The target is a nucleosidase from Kocuria.

Target sequence: MTALLVIAAHPAETAYLPPDTDVVLTGIGMSRAATVTTRAIMERAPREEDRQDLTVVNLGSCGGLKPGADGIFEPSTVLNRDIDADLMRAMGSAPDDIIELREVGQAGDGSVLATGDSFVAGGPARDALIRRADLVDMEGFAIAVACRELGVALRMVKHVSDDAGDQALEWDDRVDASARALAQWLAAYRAGEASA

Starting minibinder sequence: GIEVEFETKEELKQYVKDNFEVEEEENDKIIAFFFEYKGHPFMIAFSNDSNYVEAMNSSSKPLIKVYYDEEEEVYVIKLA

The predicted pose of the binder on its target:
């Protein structure tokens, strides 16, 4: 039996999660996501041997970059869209800008999530990302880094709330759909555990 | 409070539909009923493949509890 720690950025995303769910809210962005997730793991599993019994579940909304993107995604790859990897390589540094989520126990659905601190709502930022990723968010890479560094299994679950274009500006109107879908995912996960 | 028992999952689902304004959604593993009770949003999740059932919301108040009683072989709903 593995203990679950749910990590979410915003309370609106957790509206339908049971009150006994271990939920930690990070706030938006990579700095807070990494810091708060690391602290939450260390508070629950301070010793390396305790981390085998803990799984982090990241529940969050995301933007969809491809036509028709809808519903729940469990990415296979997460990348940091804010790292200039080509420049780092040219300067002789190894960029750590891509994580294959299999490294933290998630084979995933083949999708690629691009995490960065800027909000993507169309324009050149969106156009640049279409060729590299399927999804965009502001926390996932940071949470994955925390889990990898501490040796904790991760389930990263993202619901497409918008098209990372005009719809992204309507997030407040769309987040309830994300909260419902994320709770349904968690309920399905828990139903599978109860049946085992 | 109210406590009601049902022999089948479908009877419990119908009770919830009769007593609340339910929005129904589903995936390949569960059916979810969304509604409001005493000013709080709720989801009740029903497993497609098992007797698992759970009432879910972020409130710390135990306003609704739903479960399958393995010993008595009934579904139970409790409303505060």
């Amino acid at each position: 039996m593995t203990a679950l720690l749910v990590i979410a950025a915003h309370p609106a995303e957790t509206a339908y999660l049971p009150p006994d769910t271990d939920v930690v809210l990070t706030g938006i962005g990579m700095s807070r996501a990494a810091t708060v997730t690391t602290r939450a793991i260390m508070e629950r599993a301070p010793r390396e041997e305790d981390r085998q019994d803990l799984t982090v579940v990241n529940l969050g909304s995301c933007g969809g970059l491809k036509p028709g993107a809808d519903g729940i995604f469990e990415p296979s790859t997460v990348l940091n869209r804010d790292i200039d990897a080509d420049l780092m390589r040219a300067m002789g540094s190894a960029p750590d800008d891509i994580i294959e989520l299999r490294e933290v126990g998630q084979a995933g659905d083949g999708s690629v999530l691009a995490t960065g601190d800027s909000f993507v709502a169309g324009g050149p930022a969106r156009d640049a990302l279409i060729r590299r990723a399927d999804l965009v968010d502001m926390e996932g890479f940071a949470i994955a880094v925390a889990c990898r560094e501490l040796g904790v299994a991760l389930r990263m679950v993202k619901h497409v709330s918008d098209d990372a274009g005009d719809q992204a500006l309507e997030w407040d109107d769309r987040v309830d759909a994300s909260a419902r879908a994320l709770a349904q995912w968690l309920a399905a996960y828990r139903a599978g555990e109860a049946s085992a | 409070g109210i406590e009601v028992e049902f022999e089948t999952k479908e009877e419990l689902k119908q009770y919830v539909k009769d007593n609340f304004e339910v929005e129904e959604e589903e995936n390949d593993k569960i059916i979810a009923f969304f509604f409001e009770y005493k000013g709080h949003p709720f989801m009740i999740a029903f497993s497609n493949d098992s007797n698992y059932v759970e009432a879910m919301n972020s409130s710390s108040k135990p306003l609704i509890k739903v479960y399958y009683d393995e010993e008595e072989e009934v579904y139970v709903i409790k409303l505060a």

All structures and outcomes described here are computed predictions, and none has been checked by experiment.

## Trial 1: Position 32

The first mutation puts glycine in place of the binder's Ala32, a strand residue resting against target Gln184. The modelled interface is about as good as before, so the starting design remains the current lead. Glycine only grazes Gln184, and the hydrogen bond from binder Glu25 to that residue now involves backbone. The alanine methyl group appears to contribute little.

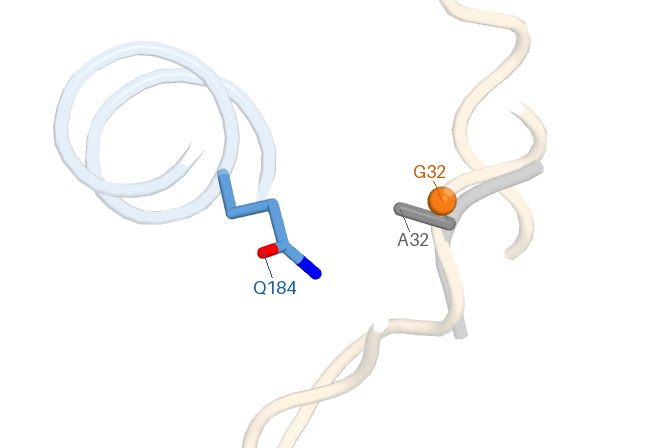
Glycine in place of Ala32 near target Gln184, with the old side chain gray, the new residue orange and target residues blue. Here and below, any dashes link polar atoms that lie close in one sampled model; the text counts only contacts that most of the models share.

## Trial 2: Positions 32, 52 and 56

This trial combines methionine in place of Ala32, aspartate in place of Tyr52 and threonine in place of Met56. On the target, Ala32 meets Gln184, Tyr52 lies against Arg190 and Ala191, and Met56 covers Leu17, Pro18 and Ala187. The variant underperforms in silico and cannot be placed reliably on the target. Lost nonpolar packing at 52 and 56 or crowding at 32 could be responsible.

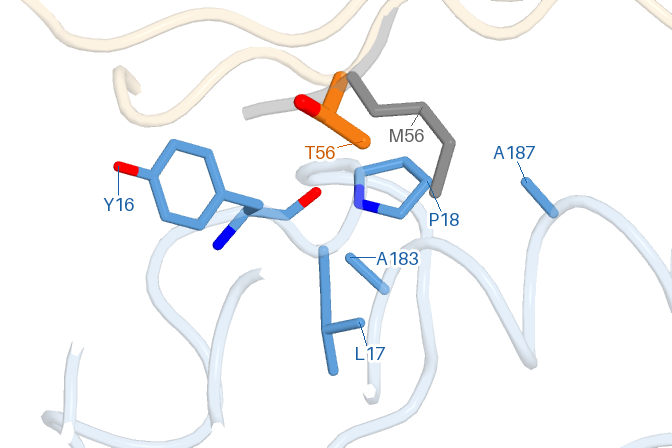
Threonine in place of Met56, overlaid on the earlier pose, with target Tyr16, Leu17, Pro18, Ala183 and Ala187.

## Trial 3: Position 60

Glutamine goes in place of Ser60, a binder loop residue with no consistent target contact. The mutation is expected to enhance affinity and is carried forward. The longer side chain just reaches target Pro19, a contact too faint to explain the gain clearly.

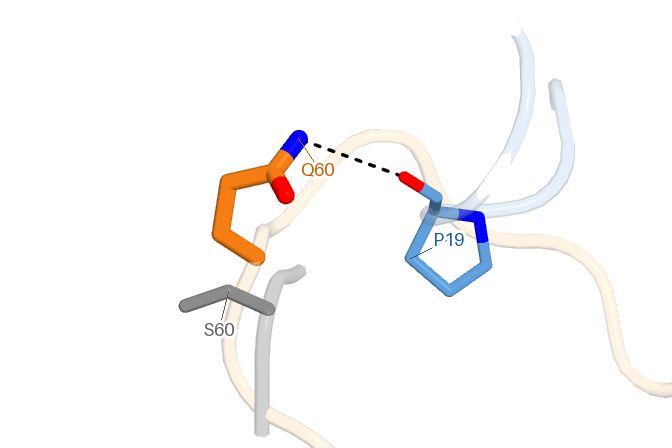
Glutamine in place of Ser60, beside target Pro19.

## Trial 4: Positions 54, 56 and 60

The binder receives arginine in place of Glu54, glutamine in place of Met56 and proline in place of Gln60. Glu54, on the same strand as Met56, forms a salt bridge with target Arg190, touches Pro18 and lies near Asp20. Met56 covers its nonpolar patch, and Gln60 brushes target Pro19. The modelled interface deteriorates sharply, leaving no dependable binding geometry. Charge reversal beside Arg190 and a polar amide on the patch are both plausible causes.

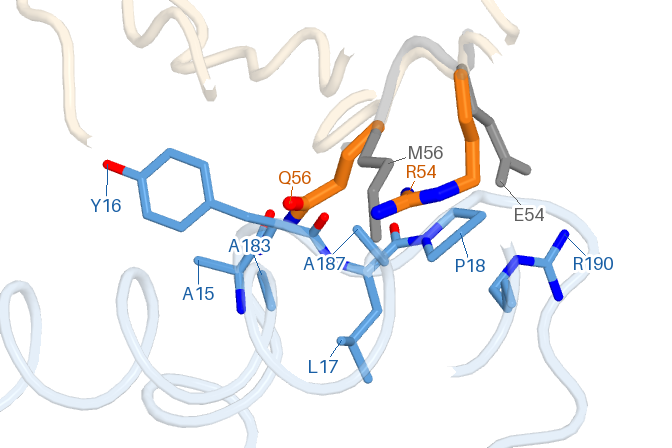
Glutamine in place of Met56 and arginine in place of Glu54, overlaid on the earlier pose, with target Leu17, Pro18, Ala187 and Arg190.

## Trial 5: Position 58

Histidine is tried in place of Ser58. This binder loop residue makes backbone hydrogen bonds with target Ala15 and Leu17, and its hydroxyl bonds to the Ala15 backbone. The variant underperforms the current lead in silico, and its placement is uncertain. A bulky ring probably fits poorly where the two backbones approach so closely.

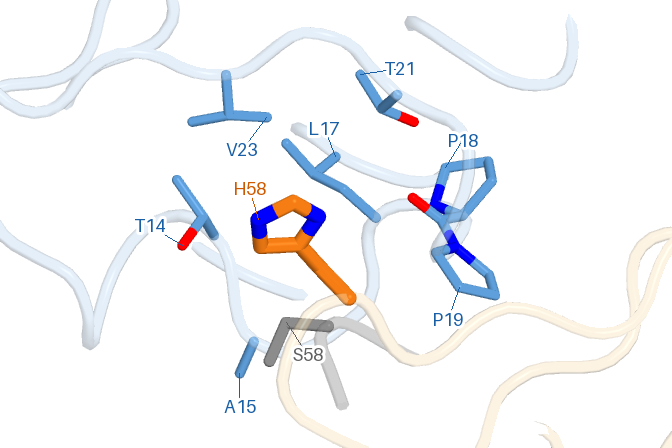
Histidine in place of Ser58, near target Thr14, Ala15, Leu17 and Pro18.

## Trial 6: Position 59

Next comes proline in place of Ser59, a binder loop residue that only skims target Pro19. This mutation is expected to reduce affinity, and no reliable complex emerges. With little direct contact to lose, the cause may be proline's restricted backbone disturbing the neighboring Ser58.

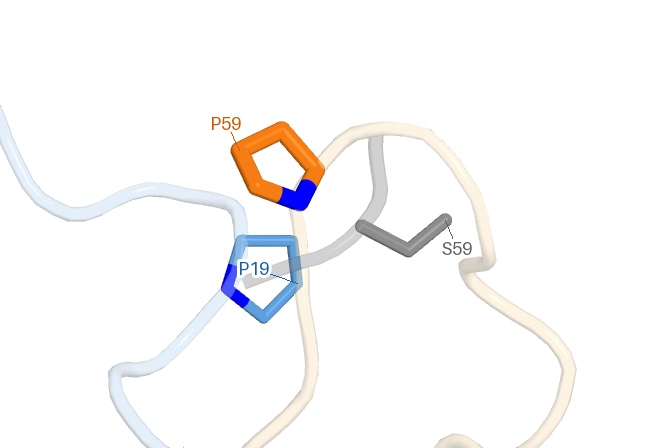
Proline in place of Ser59, beside target Pro19.

## Trial 7: Positions 47, 57 and 60

The mutations are arginine in place of Ser47, histidine in place of Asn57 and arginine in place of Gln60. Ser47 and Gln60 lightly touch target Ala191 and Pro19, respectively, while the strand residue Asn57 pairs its backbone with target Leu17. In silico, the variant underperforms by a wide margin and has no well-defined position on the target. Added bulk or positive charge may disturb the fit, but no single mutation can be blamed.

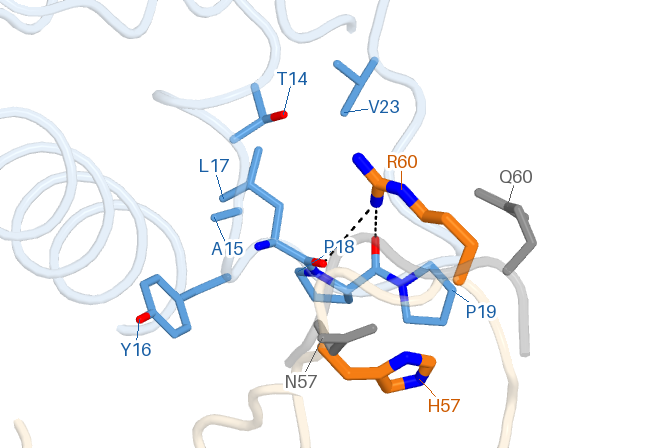
Histidine in place of Asn57 and arginine in place of Gln60, near target Ala15, Leu17 and Pro19.

## Trial 8: Positions 34, 54 and 56

This variant has arginine in place of Phe34, alanine in place of Glu54 and serine in place of Met56. Phe34 extends from a strand onto target Tyr16, Arg180 and Gln184. Glu54 pairs with target Arg190, and Met56 contacts target Leu17, Pro18 and Ala187. The combination is expected to reduce affinity greatly, and its contacts cannot be assigned with confidence. It removes two hydrophobic side chains and a salt bridge, any of which could matter.

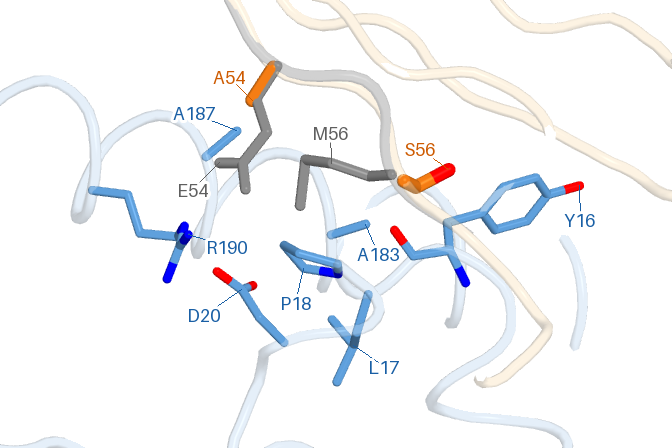
Serine in place of Met56 and alanine in place of Glu54, overlaid on the earlier pose, with target Leu17, Pro18, Ala187 and Arg190.

## Trial 9: Position 25

Isoleucine goes in place of Glu25, a binder strand residue that forms a salt bridge with target Arg180 and a hydrogen bond with Gln184. The modelled interface deteriorates severely, with no trustworthy docking. A hydrocarbon side chain can make neither interaction, which suggests that these polar links help anchor the binder to the target helix.

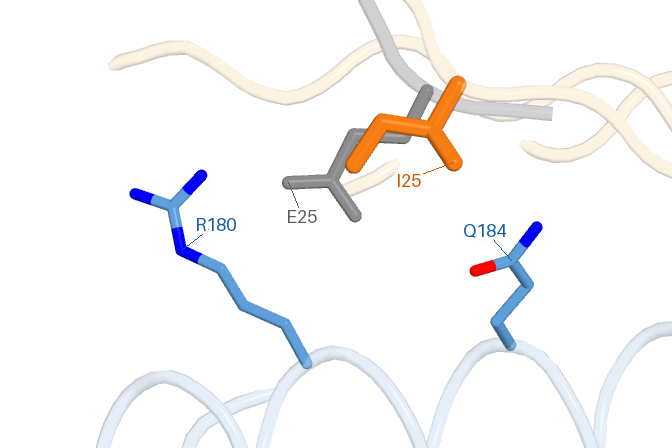
Isoleucine in place of Glu25, with target Arg180 and Gln184.

## Trial 10: Position 54

Alanine in place of Glu54 is now tested alone, removing a carboxylate that pairs with target Arg190 but also lies near the like-charged Asp20. The variant underperforms heavily in silico, and its binding mode is unresolved. The salt bridge and the packing against target Pro18 apparently outweigh any repulsion. Losing Glu54 could by itself account for trials 4 and 8.

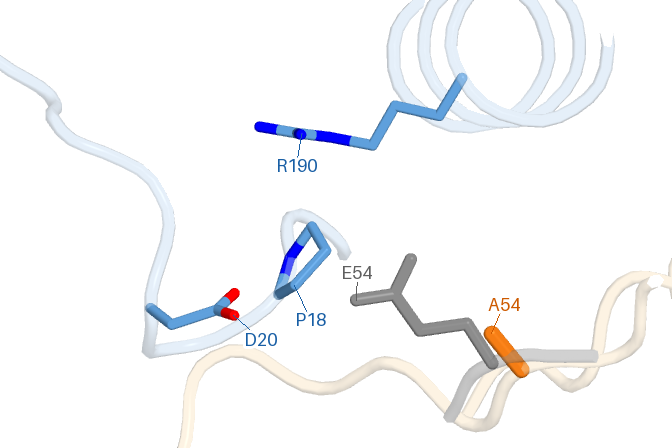
Alanine in place of Glu54, with target Pro18, Asp20 and Arg190.

## Trial 11: Position 50

The binder takes glutamate in place of Ser50, a loop residue in marginal contact with target Ser195. The change is expected to reduce affinity. Glutamate lies more fully against Ser195, so the contacts do not explain the loss.

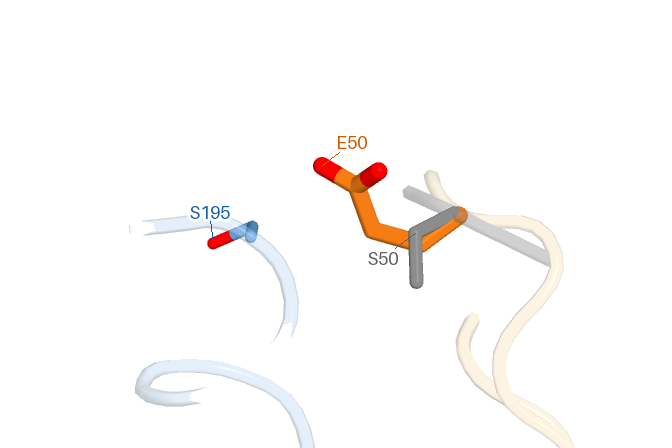
Glutamate in place of Ser50, beside target Ser195.

## Trial 12: Position 41

Lysine is introduced in place of Pro41, a binder strand residue that leans on target Tyr16. The modelled interface improves greatly, and this variant becomes the current lead. Lys41 keeps the Tyr16 contact and adds a salt bridge with target Asp176. Binder Met56 now also reaches Tyr16, and Glu54 is no longer close to target Asp20. Lysine probably suits this site because its methylene groups can lie along the ring while its charged tip reaches the aspartate.

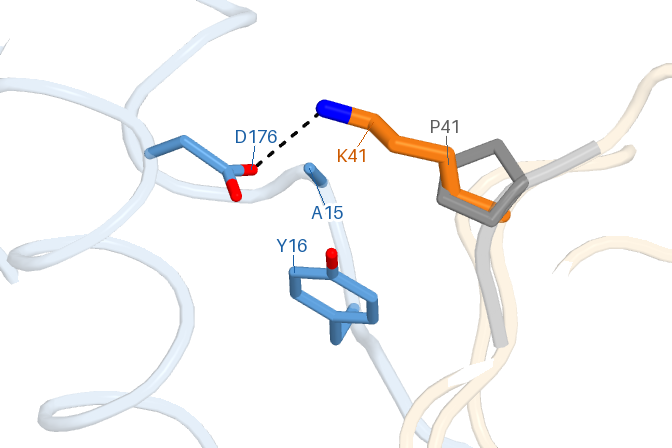
Lysine in place of Pro41, with target Ala15, Tyr16 and Asp176.

## Trial 13: Positions 25, 34 and 55

This trial brings serine in place of Glu25, valine in place of Phe34 and isoleucine in place of Ala55. Glu25 and Phe34 both engage target Arg180 and Gln184, Phe34 also meets target Tyr16, and Ala55 grazes target Pro18 and Pro19. The variant falls far below the current lead in silico and finds no convincing placement. Loss of the Glu25 carboxylate would fit trial 9, though the other mutations may contribute.

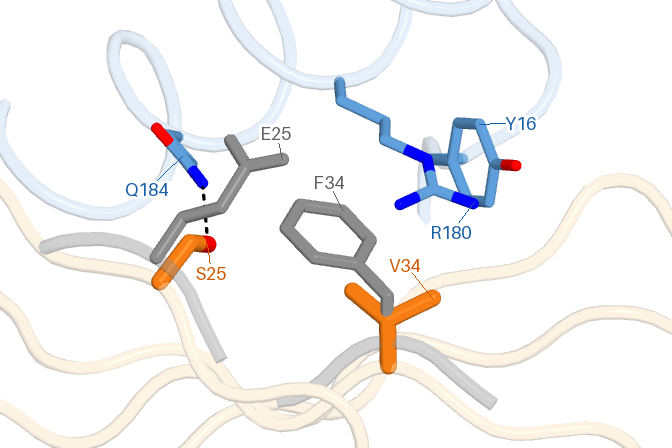
Valine in place of Phe34 and serine in place of Glu25, with target Tyr16, Arg180 and Gln184.

## Trial 14: Position 57

Threonine goes in place of Asn57, whose backbone bonds to target Leu17. Predicted affinity is essentially unchanged, and the current lead stands. Thr57 only brushes target Ala15 through Pro19, binder Met56 loses its packing with Tyr16 and Leu17, and binder Glu54 again approaches target Asp20. The contacts do not show why these shifts cost so little.

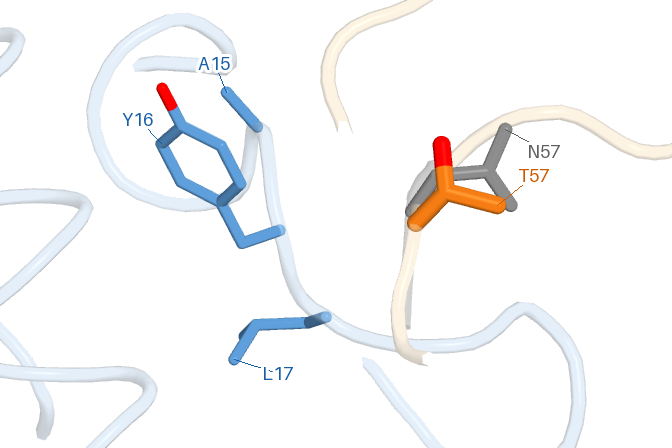
Threonine in place of Asn57, with target Ala15, Tyr16 and Leu17.

## Trial 15: Position 23

Aspartate is tested in place of Glu23, a binder strand residue salt-bridged to target Arg180. The modelled interface deteriorates greatly. The bridge survives, but binder Met56 trades target Tyr16 for Ala183, and Glu54 moves near target Asp20. Keeping the bridge with a side chain one methylene shorter may pull the binder into a poorer position.

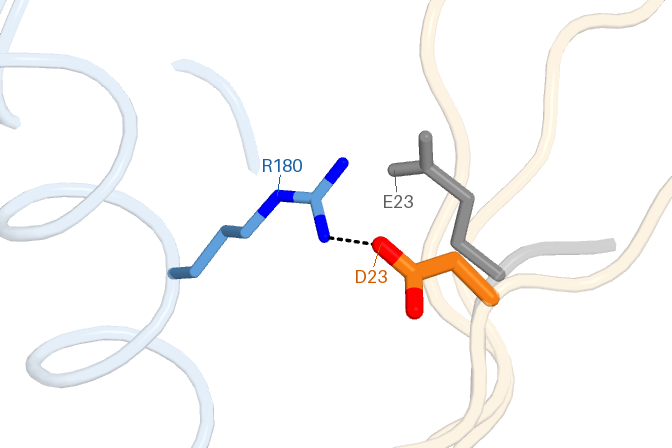
Aspartate in place of Glu23, beside target Arg180.

## Trial 16: Positions 49, 56 and 57

The binder receives serine in place of Asp49, phenylalanine in place of Met56 and threonine in place of Asn57. The loop residue Asp49 has no consistent target contact, Met56 touches target Tyr16, Leu17, Pro18 and Ala187, and Asn57 pairs with the Leu17 backbone. The variant outperforms the current lead in silico, and all three mutations are kept.

Phe56 retains methionine's contacts and adds target Ala183 and Leu186, while binder Tyr52 gains target Ala187. Thr57 preserves the backbone bond, and Ser49 stays out of steady contact. Since Thr57 alone is neutral, fuller packing by the aromatic ring is a plausible explanation, but no variant isolates it.

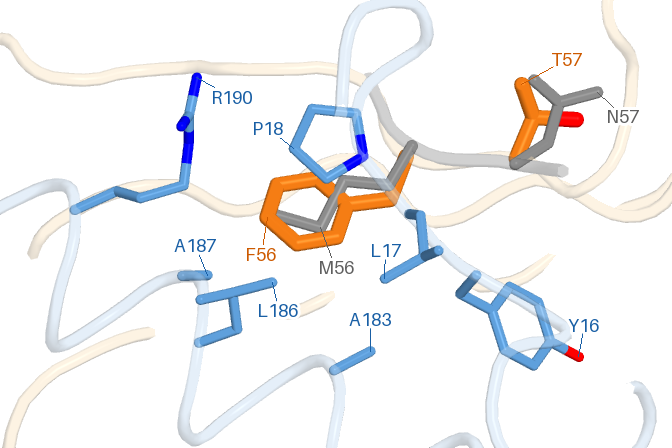
Phenylalanine in place of Met56 and threonine in place of Asn57, with target Tyr16, Leu17, Pro18, Ala183, Leu186 and Ala187.

## What the predictions favor

The best design carries Lys41, Ser49, Phe56, Thr57 and Gln60. It far outperforms the starting design in silico, and its interface is predicted with confidence.

Final sequence: GIEVEFETKEELKQYVKDNFEVEEEENDKIIAFFFEYKGHKFMIAFSNSSNYVEAFTSSQKPLIKVYYDEEEEVYVIKLA

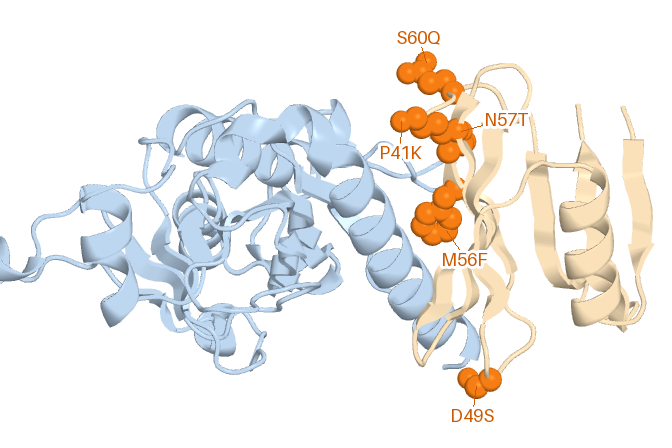
The final complex, with the target pale blue, the binder pale orange and side chains that differ from the start as orange spheres.

The predictions favor a binder that complements the target's helical charges: glutamates at 23 and 25 for Arg180, glutamate at 54 for Arg190, and lysine at 41 for Asp176. Reach appears to matter as well as charge, since aspartate is a poor substitute at 23.

Among these salt bridges, the favored design places large hydrophobic side chains. Binder Phe34, Met43 and Phe56 span the target's Tyr16 loop and the adjacent helix, and binder Tyr52 lies farther along that helix. Binder positions 57 and 58 form backbone bonds with target Leu17 and Ala15, with asparagine or threonine accepted at 57 and serine preferred to histidine at 58. Glutamine is preferred to serine at 60, for no clear structural reason.

The predictions argue against removing the interface glutamates, adding bulk at 58, or placing proline at 59 or glutamate at 50. Polar residues at 56 also look unfavorable, although they appear only alongside other mutations.